Nanobody variants against a Sphingomonas MPN domain-containing protein

The target is an MPN domain-containing protein from Sphingomonas.

Target sequence: MIDPLMIGLFAPISRAATEVAAFAYLDAGGRLLALRHVPSGEALRVEVPIRTIAGDALAFGADLVVMAHNHPSGDAEPSRDDLMATRRIATALEALGIRLVDHLVLAGDAVTSLRARGLI

Starting nanobody sequence: DVQLVESGGGSVQAGGSLRLSCAASGKISSYKVIGWFRQAPGKEREGVAAGRWRGGSTYYADSVKGRFTVSLDNAENTVYLQMNSLKPEDTALYYCAALKSIVINSGDPTGYEYWGQGTQVTVSS

In silico complex, binder last:
């Protein structure tokens, strides 16, 4: 389970009026190296910028990645597209020796962990 | 270089309260998180609570949620641990520690760079 202090890094996107994704890049000990935002929720669902995510992870020297995105609707349930994008990102990172630790779906104060739900 | 000094420990009967203080000095602005840890004789040091300067989310170990409250006074560079409804199993040497950046597990002592000398808390039944 990801620490509340780490979850708190993503709080700014939970209130966004549009879908925004964010990626926390961590070293092997779980220390934050960088936090990057990805504009537009539509791009996340269909056109995931795997090259960008993988390139950032390598440039920062990350061993672990935590991702999050918000649902402006207020429903923290992950969509089918969210699950597909998550699996593709996780597979690409794993091929590079980098673990996608979790994907958090944020909706207001609600947080859904895909890892805790057994979906990744 | 950061210096941390704990105080406020003591003996109390079960059900009582204590307030620990951790006075921080030095380059504290470079360290985002202050954590409270405890170690009982023969046990591993374990995370109790953690918070960040300038507010934000807080971490609590499951064993202390609802009983302990961490707070930070930015003007005094002091971190407090209010301990209520104390139990004999809370008996331990309590330490505060400084962590440079946010981590995936604030209760893991491995990432903390500076530590105080500790203050003893003894809870009798």
């Amino acid at each position: 389970m990801i620490d509340p202090l780490m979850i708190g890094l993503f709080a700014p996107i939970s209130r966004a009026a549009t879908e925004v994704a964010a990626f926390a890049y961590l070293d092997a000990g779980g220390r934050l190296l960088a936090l990057r935002h990805v504009p537009s929720g539509e791009a996340l669902r269909v056109e995931v910028p795997i090259r960008t995510i993988a390139g950032d992870a390598l440039a920062f020297g990350a061993d672990l990645v935590v991702m999050a995105h918000n649902h402006p609707s207020g429903d923290a349930e992950p969509s089918r597209d969210d699950l597909m994008a998550t699996r593709r990102i996780a597979t690409a990172l794993e091929a590079l020796g980098i673990r996608l630790v979790d994907h958090l779906v944020l909706a207001g104060d609600a947080v859904t962990s895909l890892r805790a739900r057994g979906l990744i | 270089d950061v210096q941390l000094v704990e105080s406020g420990g003591g003996s109390v009967q079960a059900g009582g309260s204590l307030r620990l203080s951790c006075a921080a000095s030095g380059k504290i602005s470079s360290y985002k998180v202050i954590g409270w840890f405890r170690q009982a004789p023969g046990k591993e040091r374990e995370g109790v609570a953690a918070g960040r300067w300038r507010g934000g989310s807080t971490y609590y170990a499951d064993s202390v949620k609802g009983r302990f409250t961490v707070s930070l006074d930015n003007a005094e560079n002091t971190v407090y641990l209010q301990m209520n409804s104390l139990k004999p199993e809370d008996t331990a040497l309590y330490y505060c520690a400084a962590l440079k950046s946010i981590v995936i597990n604030s209760g893991d002592p491995t990432g903390y760079e500076y530590w105080g000398q500790g203050t003893q808390v003894t809870v009798s039944s």

All structures and binding effects described here are computed predictions, not measurements.

The first candidate carries S101→T in CDR3 (numbering is sequential along each chain). Relative to the starting design, the mutation is predicted to favor complex formation with the target. Serine only grazes target R31 and L32, whereas threonine rests against R31. The added methyl group probably improves the fit while keeping the side chain small and its hydroxyl available. This candidate becomes the current lead.

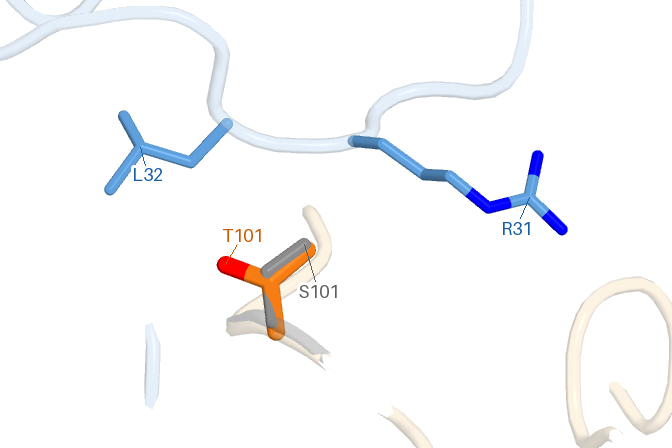
S101→T beside target R31 and L32, with the old side chain in gray, the new one in orange and target residues in blue. In every panel, a dashed line is a polar contact in that particular model; the description keeps to bonds found in a majority of the models.

As for V103→I, also in CDR3, the binder is expected to bind about as well as before. Both side chains lie against target loop residues G30 and R31, so the extra carbon finds no new partner. Elsewhere, the backbone of binder T110 gains a hydrogen bond to target R31, while binder I104 loses its backbone hydrogen bond with target D3. The current lead keeps V103.

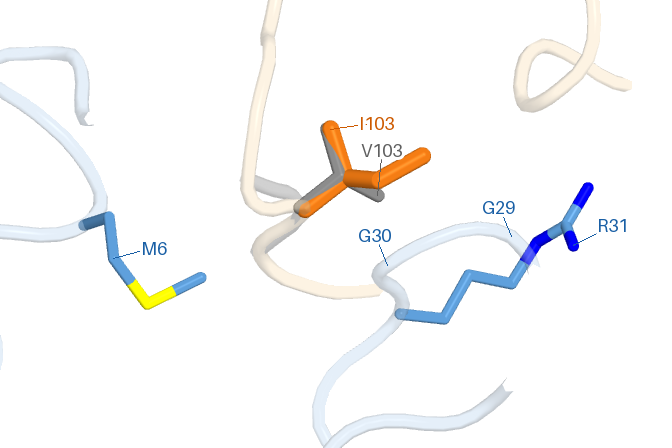
V103→I with target M6, G29, G30 and R31.

In CDR2, R52→A makes the nanobody bind the target better in the prediction. Arginine leans on L5, in a target helix, and alanine hardly reaches that residue. Reduced contact does not by itself explain the gain. One possibility is that a long, charged side chain is costly to hold beside a hydrophobic leucine, and alanine removes that cost. A52 is carried forward.

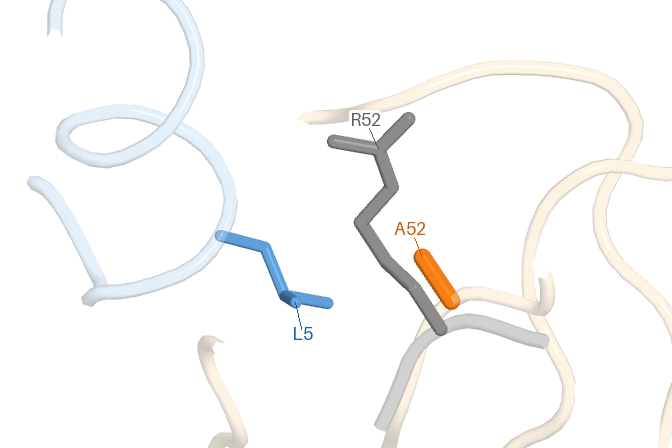
R52→A next to target L5.

Relative to the current lead, the CDR3 pair I104→F and S106→Y is predicted to strongly disfavor complex formation. In the lead, binder I104 nestles among target I2, L26, G30 and V101 and forms backbone hydrogen bonds with D3 and G30. Binder S106 bonds to target D3 through both backbone and side chain. The candidate cannot be placed reliably on the target, so its contacts are unknown. Aromatic rings may be too bulky here, but the pair does not show which mutation is responsible. Neither is kept.

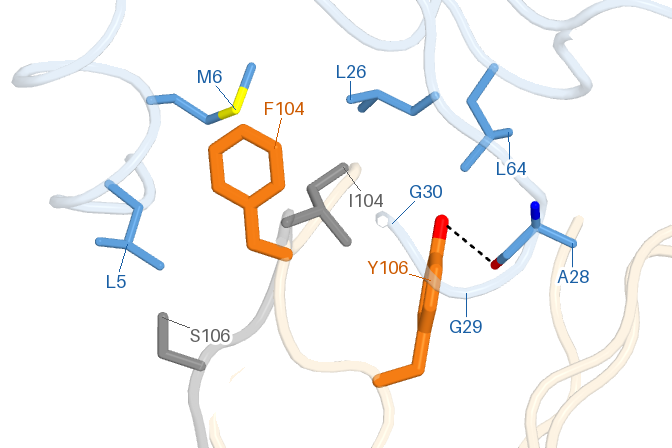
I104→F and S106→Y, with target residues including L5, M6, L26, G30 and L64.

With N105→D in CDR3, the binder ends up with about the same predicted binding as before. Asparagine makes only glancing contact with target D3, and aspartate puts a negative charge near that acidic residue. Like charges repel, yet no clear penalty appears, perhaps because water screens this loosely engaged position. N105 stays.

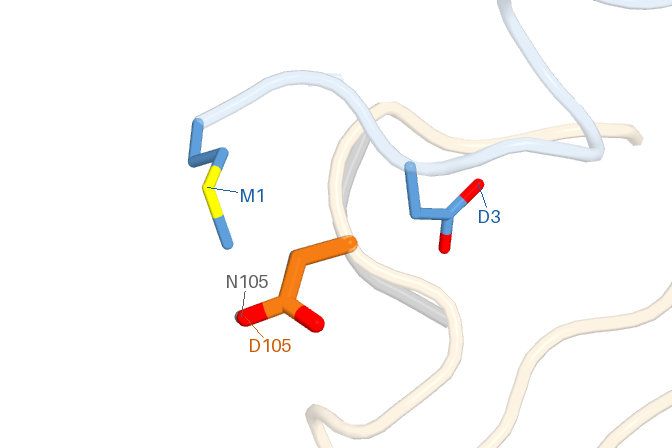
N105→D near target M1 and D3.

The CDR3 mutation T101→H is computed to make the nanobody bind the target worse. Threonine sits snugly against target R31, while histidine only brushes it. The larger, flat imidazole ring apparently cannot reproduce the fit of a short, branched side chain against this loop. The current lead retains T101.

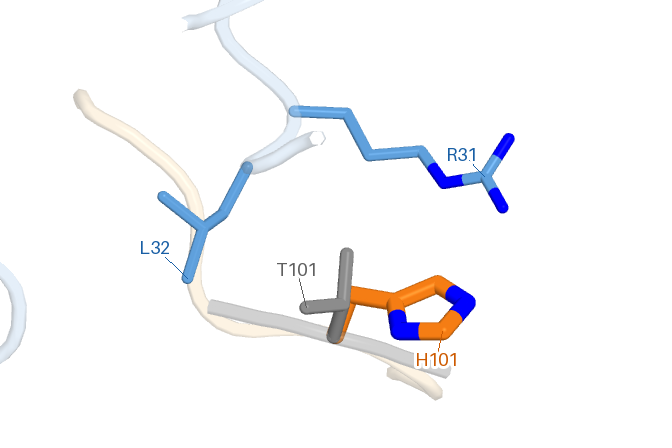
T101→H beside target R31 and L32.

Relative to the current lead, G111→L in CDR3 seems, in the model, to favor complex formation. Glycine makes a backbone hydrogen bond to target R31. Leucine lacks that bond in this candidate and lightly touches target G29 and R31. These contacts do not readily account for the improvement, although leucine does offer a nonpolar surface and restricts the backbone more than glycine. L111 joins the current lead.

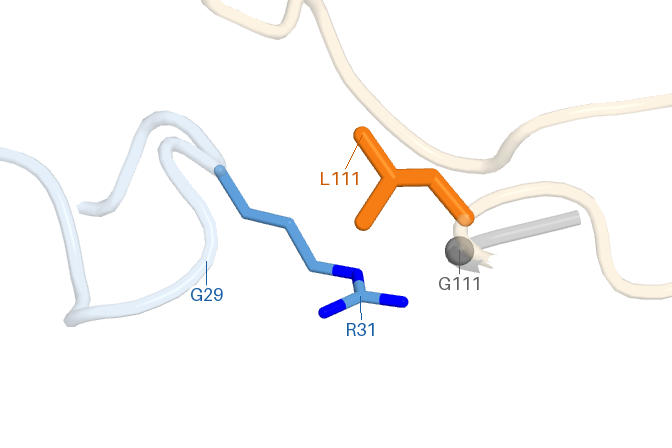
G111→L with target G29 and R31.

As for T101→S, which restores the starting residue, the binder is predicted to end up binding worse. Threonine in the current lead lies against both target R31 and L32, and serine only skims them. Binder S57 picks up a contact with target L5, but this does not make up the difference. The comparison again suggests that threonine's methyl group matters, and T101 stays.

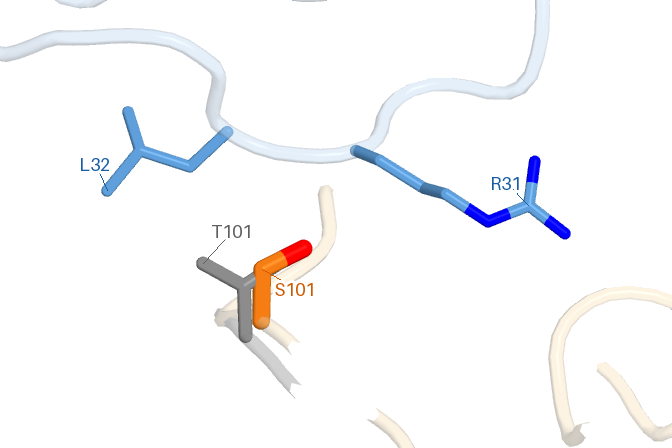
T101→S beside target R31 and L32.

In CDR3, I102→Y makes no clear difference to predicted binding. Isoleucine contacts target L5, M6 and L9 on the helix, along with loop residue L32. Tyrosine gives up M6 but keeps the others and the backbone hydrogen bond with L32. Meanwhile, binder S57 meets target L5, and binder T101 gains a hydrogen bond to the backbone of target L32. The gains and the loss may offset each other, and I102 is retained.

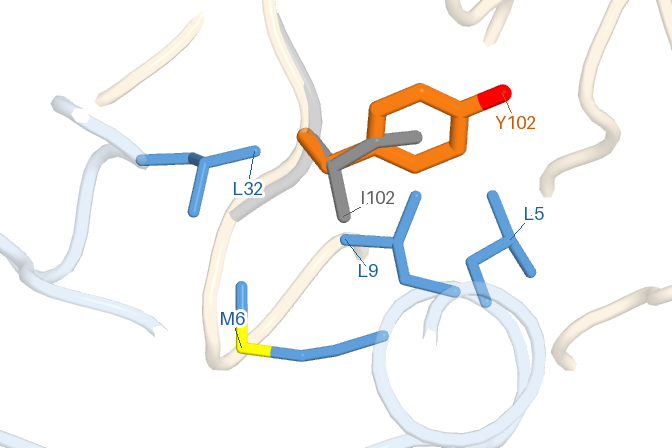
I102→Y among target L5, M6, L9 and L32.

Relative to the current lead, S57→N in CDR2 is predicted to leave complex formation essentially unaffected. Serine rests on target P4 in the helix. Asparagine keeps that contact and adds a hydrogen bond to the P4 backbone. Such a bond may bring little net benefit when it replaces bonds to water. The mutation is not carried forward.

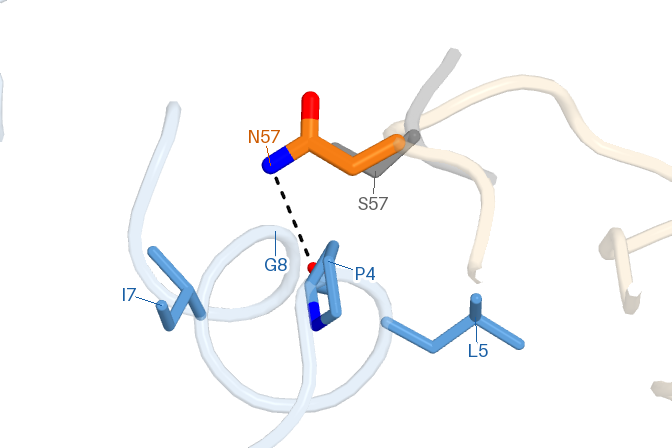
S57→N with target P4, L5, I7 and G8.

As for S57→P, the binder is expected to bind about as well as before. Proline sits against target P4, as serine does. Elsewhere, binder L111 settles onto target G29, and binder I102 loses its packing against target L32. Since proline has no hydroxyl, the result suggests that this position does not depend on one. The current lead keeps S57.

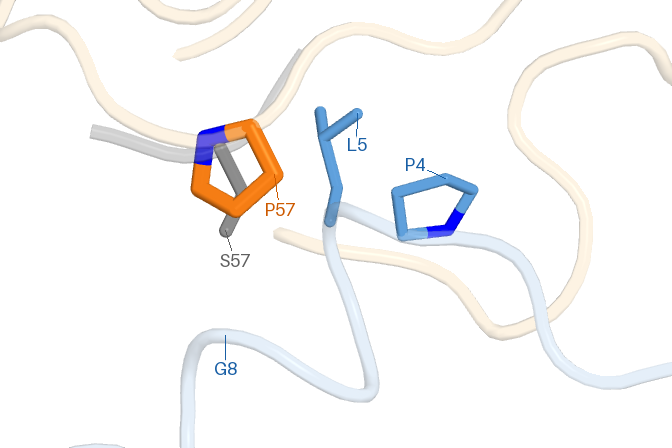
S57→P with target P4, L5 and G8.

The CDR3 mutation S106→R is predicted to make the nanobody bind the target far worse. Serine holds target D3 through backbone and side-chain hydrogen bonds, while the arginine variant yields no dependable bound arrangement. A positive charge might look like a natural partner for aspartate, but this site probably needs a small group at close range and has little room for arginine. S106 stays.

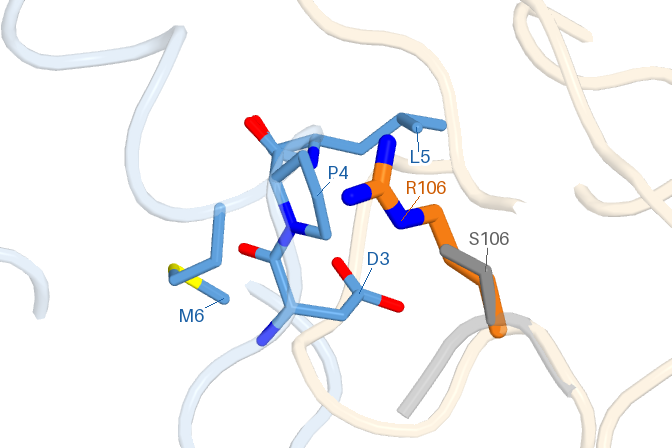
S106→R laid onto the earlier design's pose, with target D3, P4, L5 and M6.

Relative to the current lead, Y31→I in CDR1 together with I104→L in CDR3 is computed to favor complex formation. Binder position 31 has no persistent target contact with either side chain. At 104, leucine keeps the contacts with target I2, L26, G30 and V101 and adds M6. Its backbone hydrogen bond with target G30 remains, while that with D3 is lost.

The surrounding interface shifts too. Binder S57 and L111 gain contacts with target L5 and G29, respectively, and binder T101 bonds to the backbone of target L32. Binder Y59 lets go of target D3, and binder I102 of target L5 and L9. Leucine may suit the hydrophobic pocket better, but neither mutation is tested alone, so the credit belongs to the pair. Both are carried forward.

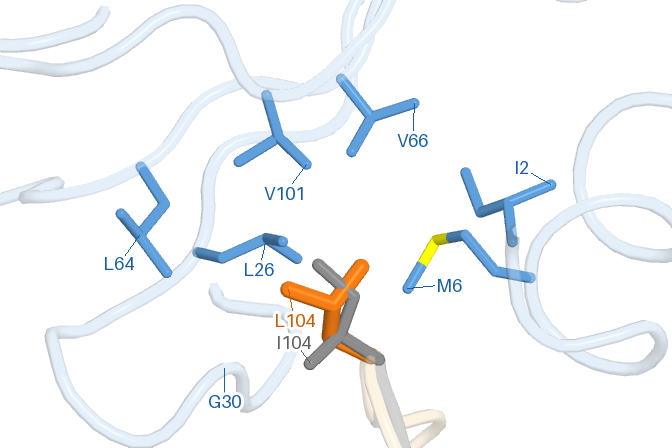
I104→L among target I2, M6, L26, G30, L64, V66 and V101.

With V103→I and N105→R together in CDR3, the binder ends up with weaker predicted binding. Position 103 still lies against target R31, and position 105 still only grazes target D3, so the contacts do not explain the decline. V103→I alone is neutral in an earlier lead, which casts some suspicion on the arginine, though the background has since changed. Neither mutation is kept.

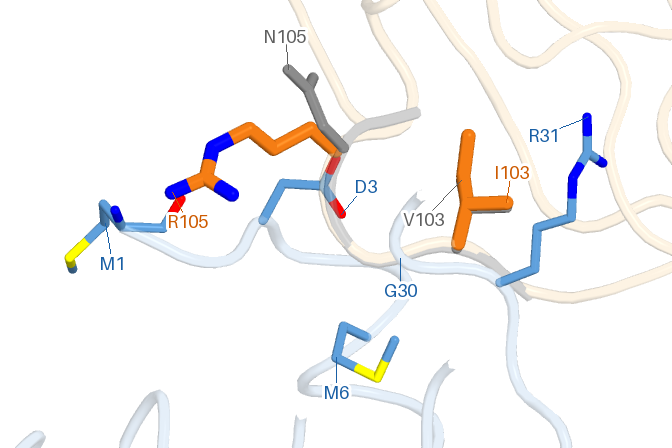
V103→I and N105→R with target M1, D3, M6, G30 and R31.

In CDR3, L104→K makes the nanobody bind the target far worse in the prediction. Lysine still reaches target I2, L26, G30 and V101, trades M6 for L64, and adds a backbone hydrogen bond with D3 to the one with G30. The likely problem is chemical: a charged amino group must shed water to enter these nonpolar surroundings, and it finds no salt bridge in return. L104 stays.

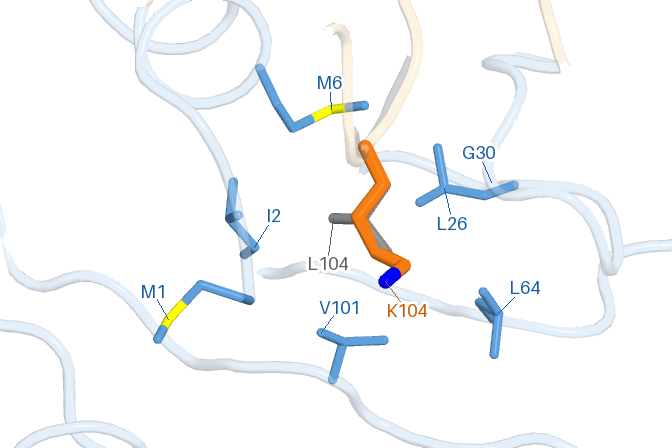
L104→K among target residues including I2, M6, L26, G30, L64 and V101.

Relative to the current lead, S57→N in CDR2 with I102→F in CDR3 seems to leave modelled complex formation unaffected. Binder position 57 shifts from target L5 to P4, where asparagine again bonds to the backbone. At 102, phenylalanine exchanges target M6 for L9 while preserving both the packing and the backbone hydrogen bond with target L32. Binder L111 loses its close contact with target G29. The pair appears to swap contacts for others of similar worth, and the current lead is unchanged.

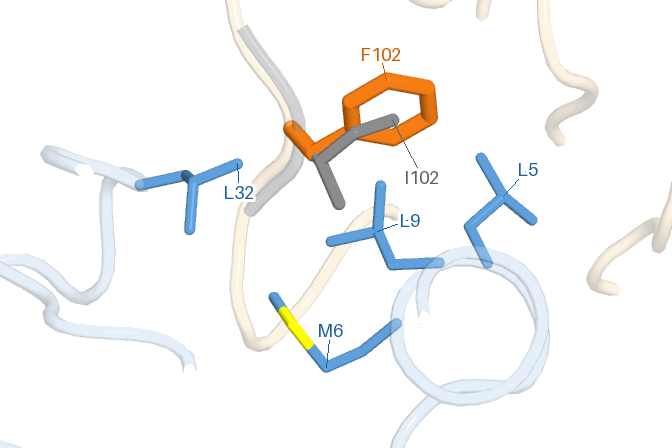
I102→F among target L5, M6, L9 and L32.

As for G107→L in CDR3, the binder is predicted to bind about as well as before. Glycine and leucine alike have only marginal contact with target D3, so the added side chain apparently finds nothing to grip. Binder Y59 regains contact with target D3, while binder L104 loses target M6. G107 is retained.

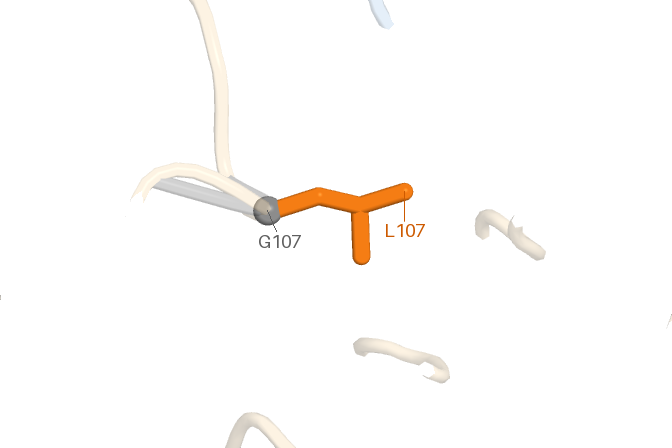
G107→L, with no target residue close enough to be drawn.

Together, T101→Q and G107→R in CDR3 are expected to make the nanobody bind the target worse. Glutamine still lies against target R31 but lacks threonine's hydrogen bond to the backbone of target L32. Arginine, like glycine, scarcely engages target D3, and binder L104 loses contact with target I2. A poorer fit at 101 would agree with the serine and histidine results, although the effects of the two mutations cannot be separated. Neither is kept.

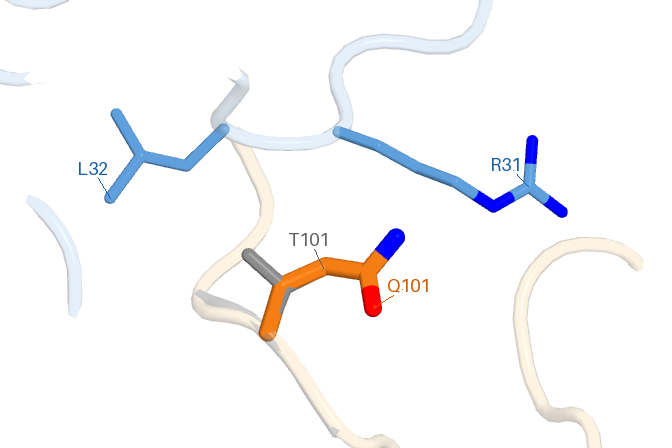
T101→Q beside target R31 and L32.

The best design overall carries Y31→I, R52→A, S101→T, I104→L and G111→L. It is predicted to bind far better than the starting design, and its interface is modelled with confidence.

Final sequence: DVQLVESGGGSVQAGGSLRLSCAASGKISSIKVIGWFRQAPGKEREGVAAGAWRGGSTYYADSVKGRFTVSLDNAENTVYLQMNSLKPEDTALYYCAALKTIVLNSGDPTLYEYWGQGTQVTVSS

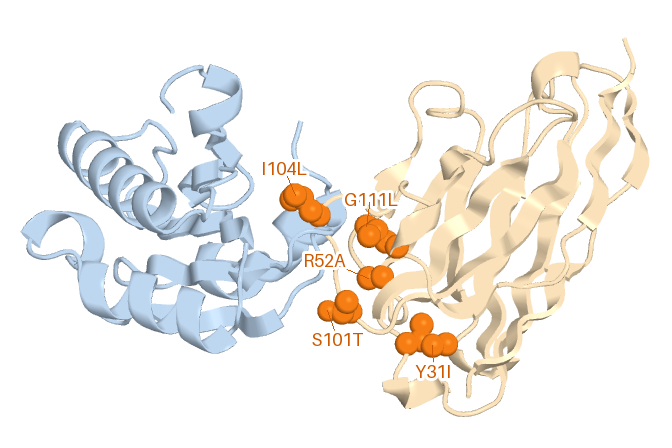
The whole final complex, with the target in pale blue, the binder in pale orange and the side chains that differ from the start as orange spheres.

Against this target, the predictions favor a binder whose CDR3 runs along the target's G29 to L32 loop, with backbone hydrogen bonds from binder 102 to target L32 and from binder 104 to target G30. Position 104 calls for an aliphatic side chain in the pocket formed by target I2, M6, L26 and V101, with leucine in the best design. Position 106 favors a small serine that bonds to target D3. At 101, threonine does best, resting on target R31 and bonding to the L32 backbone. Leucine is preferred over glycine at 111, where in the final design it contacts target G29 and its backbone bonds to R31.

Binder V33, S57 and Y59 cover P4 and L5 on the target helix, and alanine is favored over arginine at nearby binder position 52. Several binder positions appear tolerant: 57 accepts asparagine or proline, 102 accepts aromatic side chains as well as isoleucine, and 103 takes valine or, as a single mutation, isoleucine.

The predictions argue most strongly against lysine at 104, arginine at 106, and aromatic rings at both positions together. They also disfavor serine or histidine at 101. No candidate that places arginine near target D3, whether at binder 105, 106 or 107, matches its lead, although only the change at 106 is tested alone. Side chains of suitable size and polarity appear to serve this surface better than added charge or an extra hydrogen bond.